Client: Which surface of the target does the binder cover? The target is UPF0122 protein HMPREF0389_00817 from Filifactor, and the binder is a nanobody.

Target: MDLEKFVEIELLFSLYQQLLTEKQRQVMEYYYQEDYSLSEISDLLGISRQAVHDNIKRTEIQLFEYESKLRLSDKLSKTEELERNINQLEEFLKHDTVSLRTKKLVETIKSQCKELLE

Starting binder: QVQLVESGGGLVQAGGSLRLSCAASGSITYILGMGWYRQAPGKERELVAAINLFGRTAYADSVKGRFTISRDNAKNTVYLQMNSLKPEDTAVYYCNFRGMVPQDGNRTFAGYWGKGTPVTVSS

In silico complex, binder last:
Amino acid sequence: MDLEKFVEIELLFSLYQQLLTEKQRQVMEYYYQEDYSLSEISDLLGISRQAVHDNIKRTEIQLFEYESKLRLSDKLSKTEELERNINQLEEFLKHDTVSLRTKKLVETIKSQCKELLE
Amino acid sequence: QVQLVESGGGLVQAGGSLRLSCAASGSITYILGMGWYRQAPGKERELVAAINLFGRTAYADSVKGRFTISRDNAKNTVYLQMNSLKPEDTAVYYCNFRGMVPQDGNRTFAGYWGKGTPVTVSS
Repeated sequence: MDLEKFVEIELLFSLYQQLLTEKQRQVMEYYYQEDYSLSEISDLLGISRQAVHDNIKRTEIQLFEYESKLRLSDKLSKTEELERNINQLEEFLKHDTVSLRTKKLVETIKSQCKELLE
Repeated sequence: QVQLVESGGGLVQAGGSLRLSCAASGSITYILGMGWYRQAPGKERELVAAINLFGRTAYADSVKGRFTISRDNAKNTVYLQMNSLKPEDTAVYYCNFRGMVPQDGNRTFAGYWGKGTPVTVSS
């Protein structure tokens, strides 16, 4: 297991874990978050090392499949970029005289962006 | 097709610094993660640093505090700032990109490797 895979899998797990079975979540928590070996997880859960390995591999495939279809990480990343751009726009507007209509629209867009990030 | 262009390697004295760059070009939908690996002669390739889509990073213990990974989302580029270099940092450094690329609808996730850039740290 390489560290880059941990970074990617941890991201996708954080986004999609509610779509997994309880068993899948438990195994992934032990393996990626608690840093348990396959043998330790096998002992904890009373299943074979191969069954633990197969569970992890199936779960990883599911997480990548969810992302390929739903693109939640992509959508959230783009929304965070939009939020940064809105914040920068607000900074620029501090130096301008702007209409009330313009101020209200900027505040509305900022509010909509915050709702997408919740 | 995705192409990776690495730069910034070379020869440097111990205690010096280098900055590696790796730019991805081609048809990329988005990148989930980028990283730098290294391989010294007679050793296995090892992860040095990684950064994900949201900017979270991870480092090998041997480089923590000395190396910094960063990315430029607009350029699809990853950087590795290597400070306080030691002779044991001598290796070929490889970038790795993992992400979703446009395909004819069959495959959208892929990983790519650079050709490597040699780094030599003299004592």

Consultant: A mostly helical face, mixing the target's hydrophobic Leu3, Val7, Leu11, Phe64 and Leu76 with its acidic Glu4, Glu8 and Glu67. All structures and outcomes here are computed, not measured. Numbering is sequential along each chain, with no antibody scheme. Each trial edits the best binder so far, the baseline.

Client: How does p.Thr29Pro with p.Gly105Leu compare with the baseline in predicted affinity? Binder Thr29 grazes target Arg71, while binder Gly105 has no lasting contact.

Consultant: It is predicted to match closely, so the baseline stays. The proline makes no stable contact, and the leucine brushes target Lys78. The pose shifts, moving binder Tyr30 from target Glu67 and Arg71 to Ser77 and Glu80, so gains may offset losses.

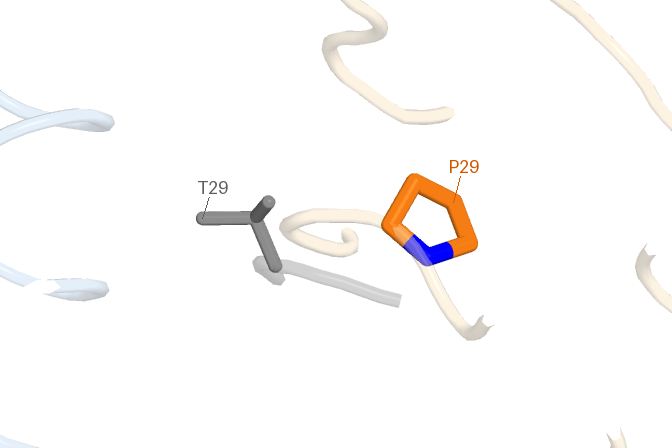
The p.Thr29Pro site, old side chain gray and new orange, with no target residue (blue in other close-ups) near enough to draw. Each close-up shows one of several predicted models, with close polar atoms joined by dashes; the text goes by what most predictions agree on, which may be fewer bonds.

Client: Is p.Gly33Asn with p.Gly35Asn and p.Asn52Ile worth pursuing? Both glycines skim target Glu4, and binder Asn52 rests against target Val7.

Consultant: No, predicted binding is far worse. No reliable pose emerges, so contacts cannot explain it. Side chains replacing the glycines might crowd the interface.

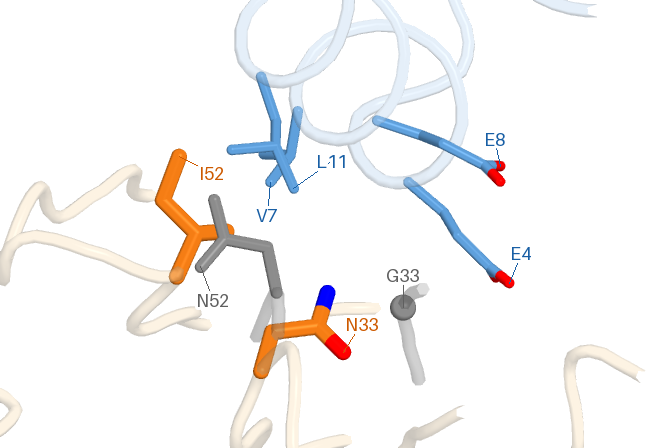
Edits p.Asn52Ile and p.Gly33Asn with target Glu4, Val7, Glu8 and Leu11.

Client: Would you expect p.Phe54Leu with p.Ala58Lys to destabilise the complex? In CDR2, the phenylalanine lies against target Leu11, Ser73, Leu76, Ser77 and Glu80; the alanine grazes target Val7.

Consultant: No, predicted stability stays about the same, and neither edit is kept. The leucine holds no steady contact, and the lysine only brushes target Phe6, Tyr32 and Asp35. The aromatic ring seems dispensable despite its broad contact.

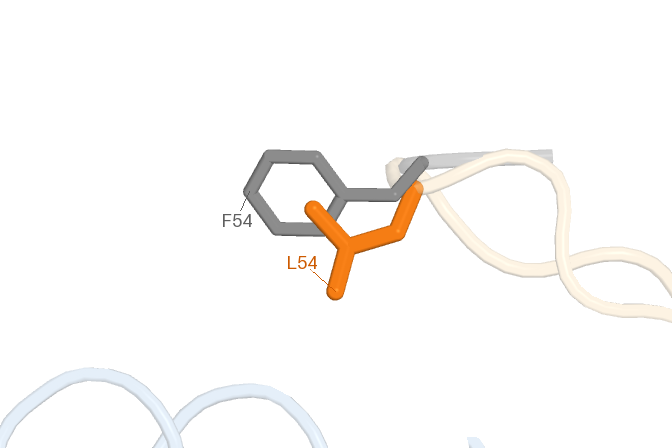
The p.Phe54Leu site, with no target residue near enough to draw.

Client: Do p.Thr29Glu, p.Tyr30Lys and p.Leu53His do anything to binding? The threonine grazes target Arg71; the tyrosine hydrogen-bonds to target Glu67 and touches Arg71 and Asp74; the leucine meets target Ser73 and Ser77.

Consultant: Yes, they greatly weaken predicted binding. There is no dependable pose to interpret, though replacing aromatic and aliphatic packing with polar groups may be costly.

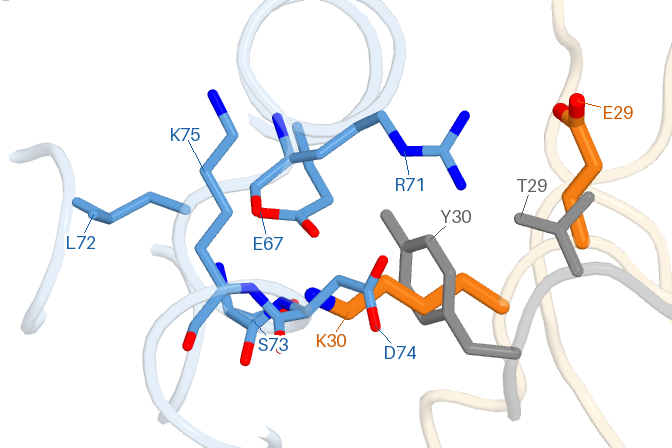
Edits p.Tyr30Lys and p.Thr29Glu with target Glu67, Arg71, Ser73 and Asp74.

Client: Evaluate p.Thr29Trp, p.Gly35Ile and p.Arg98Thr: better, worse or equivalent? The threonine skims target Arg71 and the glycine target Glu4. The arginine, in CDR3, lies along target Glu4 and salt-bridges to Glu8.

Consultant: A far worse binder, by prediction. It finds no convincing placement. Removing a positive charge from this acidic patch is a plausible cause, but so is added bulk.

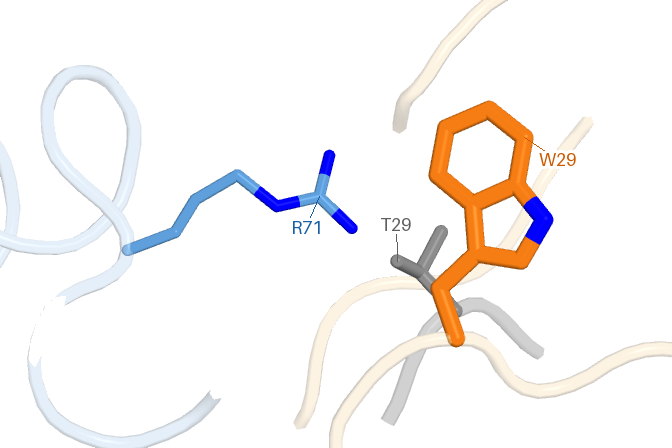
Edit p.Thr29Trp with target Arg71.

Client: Is the interaction likely to be reinforced by p.Thr29Ala, p.Leu32Arg and p.Phe54Trp? The threonine grazes target Arg71, the leucine skims target Glu8, Glu67 and Ser73, and the phenylalanine covers the patch around target Leu11 and Leu76.

Consultant: No, it is predicted to be severely undermined. Without a trustworthy pose, I can only suggest that the larger side chains fit poorly against the helices.

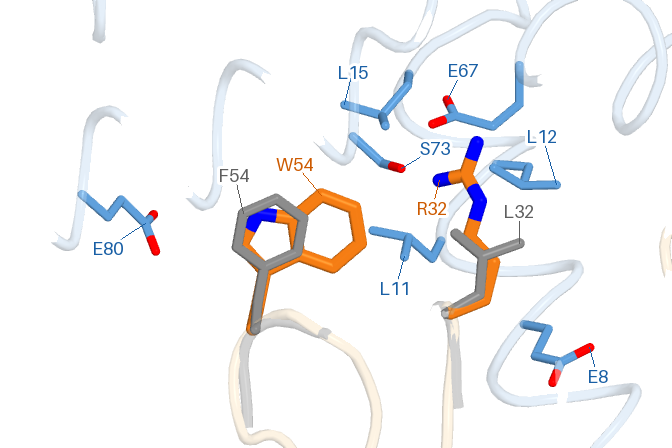
Edits p.Phe54Trp and p.Leu32Arg with target Glu8, Leu11, Glu67 and Glu80.

Client: How does the variant with p.Gly33Ser, p.Phe54Leu and p.Asn106Glu compare with the baseline? The glycine grazes target Glu4, the phenylalanine covers that same patch, and the asparagine has no stable partner.

Consultant: It outperforms the baseline in predicted affinity and replaces it. Binder Ser33 hydrogen-bonds to target Glu4 and Glu8, the leucine meets target Leu11, Leu76 and Ser77, and the glutamate stays unengaged. Binder Asn52 gains a hydrogen bond to the backbone of target Val7. A small hydroxyl donor plausibly suits those carboxylates, though this trial does not isolate it.

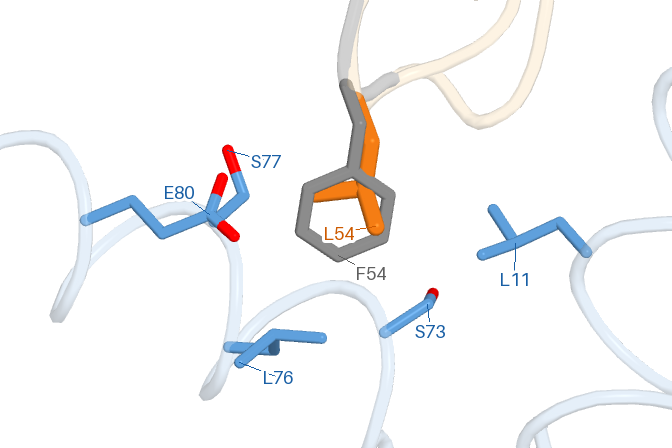
Edit p.Phe54Leu with target Leu11, Ser73, Leu76, Ser77 and Glu80.

Client: Is p.Asn52Asp with p.Leu53Tyr worth pursuing? The asparagine makes that backbone bond and touches target Val7 and Leu11; the leucine meets target Ser73 and Ser77.

Consultant: No, it is expected to bind far worse. No pose is credible, so the cause is uncertain. Aspartate lacks the amide's hydrogen-bond donor and puts charge beside hydrophobic residues, while tyrosine may be too large.

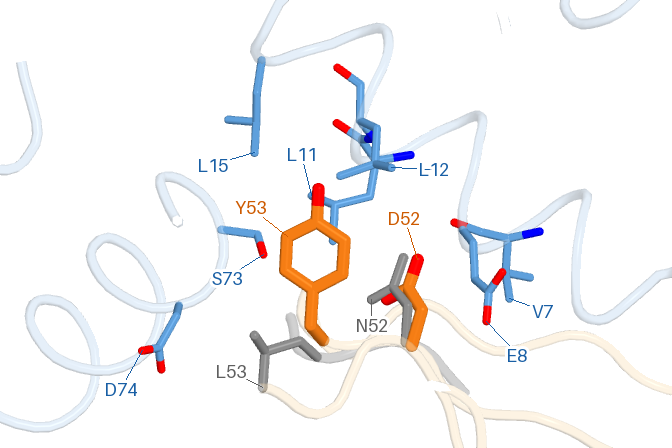
Edits p.Leu53Tyr and p.Asn52Asp with target Val7, Glu8, Leu11 and Ser73.

Client: Would you expect p.Tyr30Ile with p.Gly35Arg to destabilise the complex? In CDR1, the tyrosine engages target Glu67, Arg71 and Asp74, and the glycine skims target Glu4.

Consultant: Yes, the modelled complex is greatly destabilised. The arginine salt-bridges to target Glu4 and Glu8, and the isoleucine's backbone bonds to target Ser77. However, the tyrosine's contacts vanish, and binder Leu54 leaves target Leu76 and Ser77. Attractive charge pairs apparently cannot compensate for the disturbed fit.

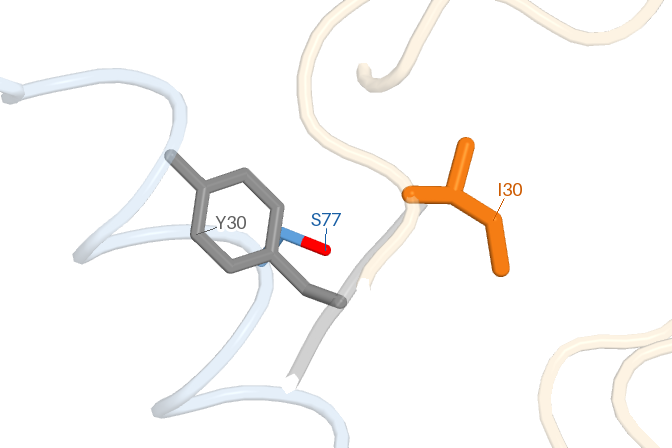
Edit p.Tyr30Ile with target Ser77.

Client: Do p.Ser33Asn and p.Arg98Tyr affect binding at all? The serine hydrogen-bonds to target Glu4 and Glu8; the arginine salt-bridges to target Glu8 and leans on Phe64.

Consultant: Yes, they sharply weaken computed binding. The asparagine merely brushes target Val7 and Glu8, and the tyrosine target Phe64. Losing these polar links to the acidic patch is the likely reason.

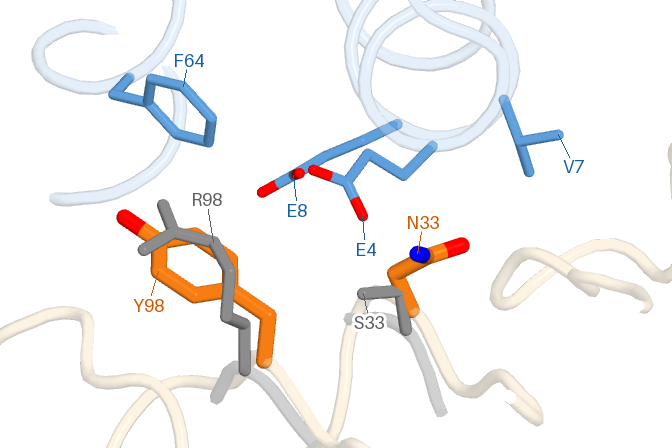
Edits p.Ser33Asn and p.Arg98Tyr with target Glu4, Val7, Glu8 and Phe64.

Client: Evaluate p.Arg56Ser with p.Gly105Leu: better, worse or equivalent? The arginine, in CDR2, salt-bridges to target Glu10; the glycine, in CDR3, has no lasting contact.

Consultant: A better predicted binder, and the new baseline. The serine only grazes target Val7 and Glu10, and the leucine finds no steady partner. The pose shifts, bringing binder Leu32 and Leu53 onto target Leu11 and binder Leu47 onto target Glu4, while some other packing lapses. That reseating may outweigh the salt bridge, but neither edit can be credited alone.

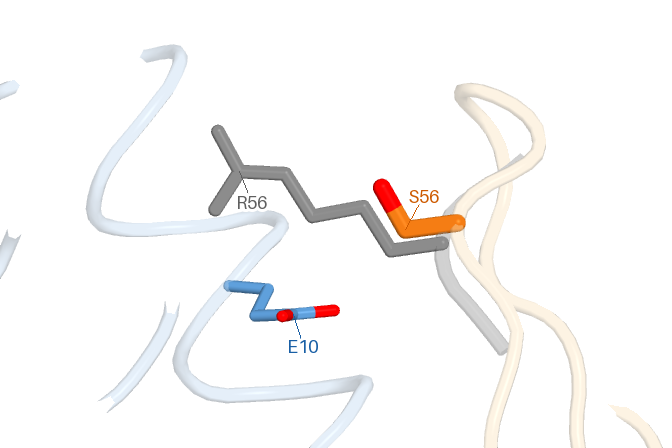
Edit p.Arg56Ser with target Glu10.

Client: Is the interaction likely to be reinforced by p.Ser33Asn, p.Leu54Arg and p.Tyr59Thr? The serine bonds to target Glu8, the leucine sits against target Leu11 and Leu76, and the tyrosine skims target Leu3.

Consultant: No, it is predicted to be undermined. In a shifted pose, the asparagine touches target Glu8 without hydrogen-bonding. The arginine keeps target Leu11 and trades Leu76 for a salt bridge to Glu80, while the threonine skims target Leu3. The missing hydrogen bond may matter, as in the earlier p.Ser33Asn trial.

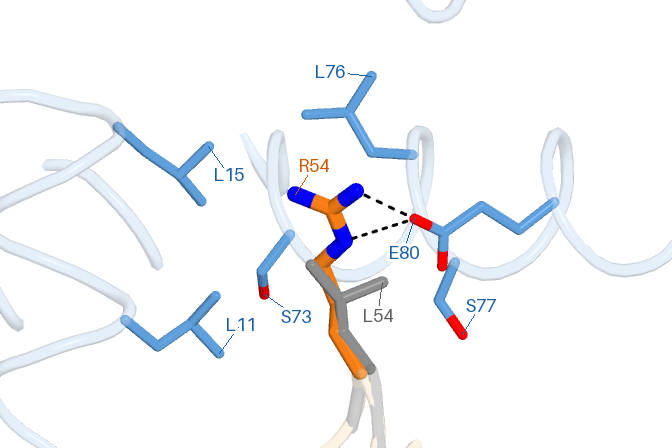
Edit p.Leu54Arg with target Leu11, Leu76, Ser77 and Glu80.

Client: How does p.Ala58Lys with p.Met100Leu compare with the baseline? The alanine contacts target Leu3, and the methionine, in CDR3, lies against target Phe64 and Ser68.

Consultant: It falls short in predicted affinity. The lysine spreads over target Leu3, Phe6 and Val7, but the leucine scarcely reaches target Phe64 and Glu67, and binder Pro102 leaves target Arg71. Methionine's longer, flexible chain may fit better here, though the edits are not separated.

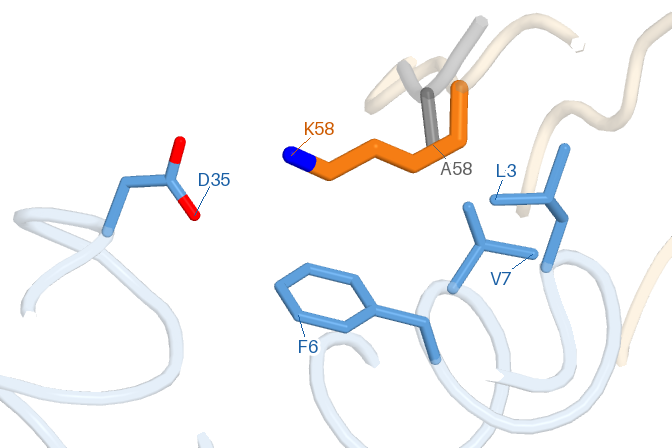
Edit p.Ala58Lys with target Leu3, Phe6, Val7 and Asp35.

Client: Is p.Leu32Tyr with p.Thr57Gln worth pursuing? The leucine nestles against target Glu8 and Leu11, and the threonine grazes target Val7.

Consultant: No, modelled binding is far worse. The tyrosine meets target Leu11 and Ser73 and hydrogen-bonds to Glu67; the glutamine brushes target Phe6. Binder Tyr30 and Ser33 lose their packing against target Glu67 and Glu8 respectively, suggesting that the ring displaces its neighbours.

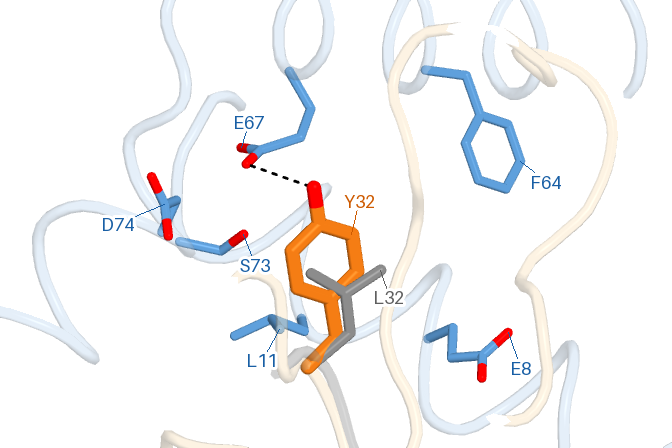
Edit p.Leu32Tyr with target Glu8, Leu11, Glu67 and Ser73.

Client: Would you expect p.Tyr30Phe with p.Phe109Gly to destabilise the complex? The tyrosine hydrogen-bonds to target Glu67, backbone included, and touches Asp74; binder Phe109 rests on target Phe64.

Consultant: No, computed stability is about the same, so the baseline stands. Binder Phe30 lies against target Arg71 and Asp74, bonding to the latter through its own backbone. The glycine has no stable contact. A ring at binder position 30 may matter more than its hydroxyl.

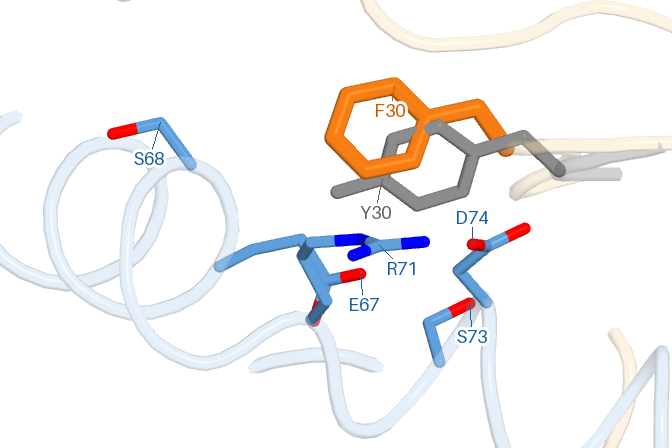
Edit p.Tyr30Phe with target Glu67, Arg71 and Asp74.

Client: Do p.Ile31His and p.Leu53Phe do anything to binding? The isoleucine skims target Ser77, and the leucine fits against target Leu11, Leu76 and Ser77.

Consultant: Yes, they weaken it greatly in the prediction. The histidine grazes target Ser73, and the phenylalanine exchanges target Leu11 for Glu80. Binder Leu32 also loses target Leu11, and binder Leu54 loses target Leu76, so extra bulk may disrupt the leucine cluster.

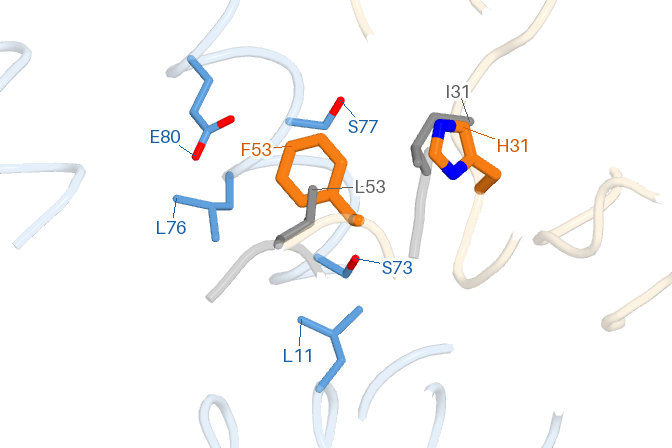
Edits p.Leu53Phe and p.Ile31His with target Leu11, Ser73, Leu76, Ser77 and Glu80.

Client: Evaluate p.Tyr30Trp, p.Ser33Tyr and p.Pro102Glu: better, worse or equivalent? The tyrosine engages target Glu67 and Asp74, the serine bonds to target Glu8, and the proline touches target Arg71.

Consultant: Far worse in expected binding. The tryptophan still hydrogen-bonds to target Glu67, but the glutamate is unengaged, and binder Tyr33 covers target Glu4, Val7 and Glu8 without a hydrogen bond. Binder Leu32 and Leu53 lose packing, perhaps pushed away by the larger rings.

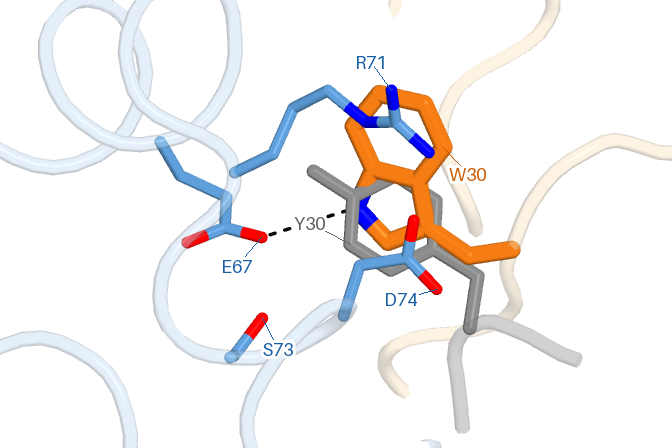
Edit p.Tyr30Trp with target Glu67, Arg71, Ser73 and Asp74.

Client: Which design is best overall?

Consultant: The baseline carrying p.Gly33Ser, p.Phe54Leu, p.Arg56Ser, p.Gly105Leu and p.Asn106Glu. It is predicted to bind far better than the start, with moderate confidence in its interface.

Final binder: QVQLVESGGGLVQAGGSLRLSCAASGSITYILSMGWYRQAPGKERELVAAINLLGSTAYADSVKGRFTISRDNAKNTVYLQMNSLKPEDTAVYYCNFRGMVPQDLERTFAGYWGKGTPVTVSS

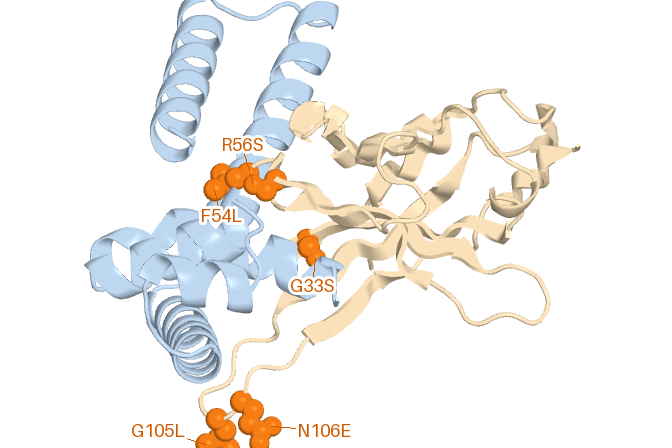
The whole final complex, target pale blue and binder pale orange, with side chains that differ from the start as orange spheres.

Client: What does this target want from a binder?

Consultant: Because edits come in groups, individual preferences are inferences. The predictions favor a small hydrogen-bond donor at binder position 33 and arginine at 98, facing target Glu8, with binder Tyr37 bonding to target Glu4. They favor leucines at binder positions 32, 53 and 54 around target Leu11 and Leu76, and a neutral amide at binder position 52 beside target Val7. Tyrosine or phenylalanine suits binder position 30, and methionine at 100 reaches target Phe64.

They argue against enlarging binder Gly35 or Ser33, putting bulkier or charged residues into the leucine cluster, and gaining salt bridges at the expense of close packing.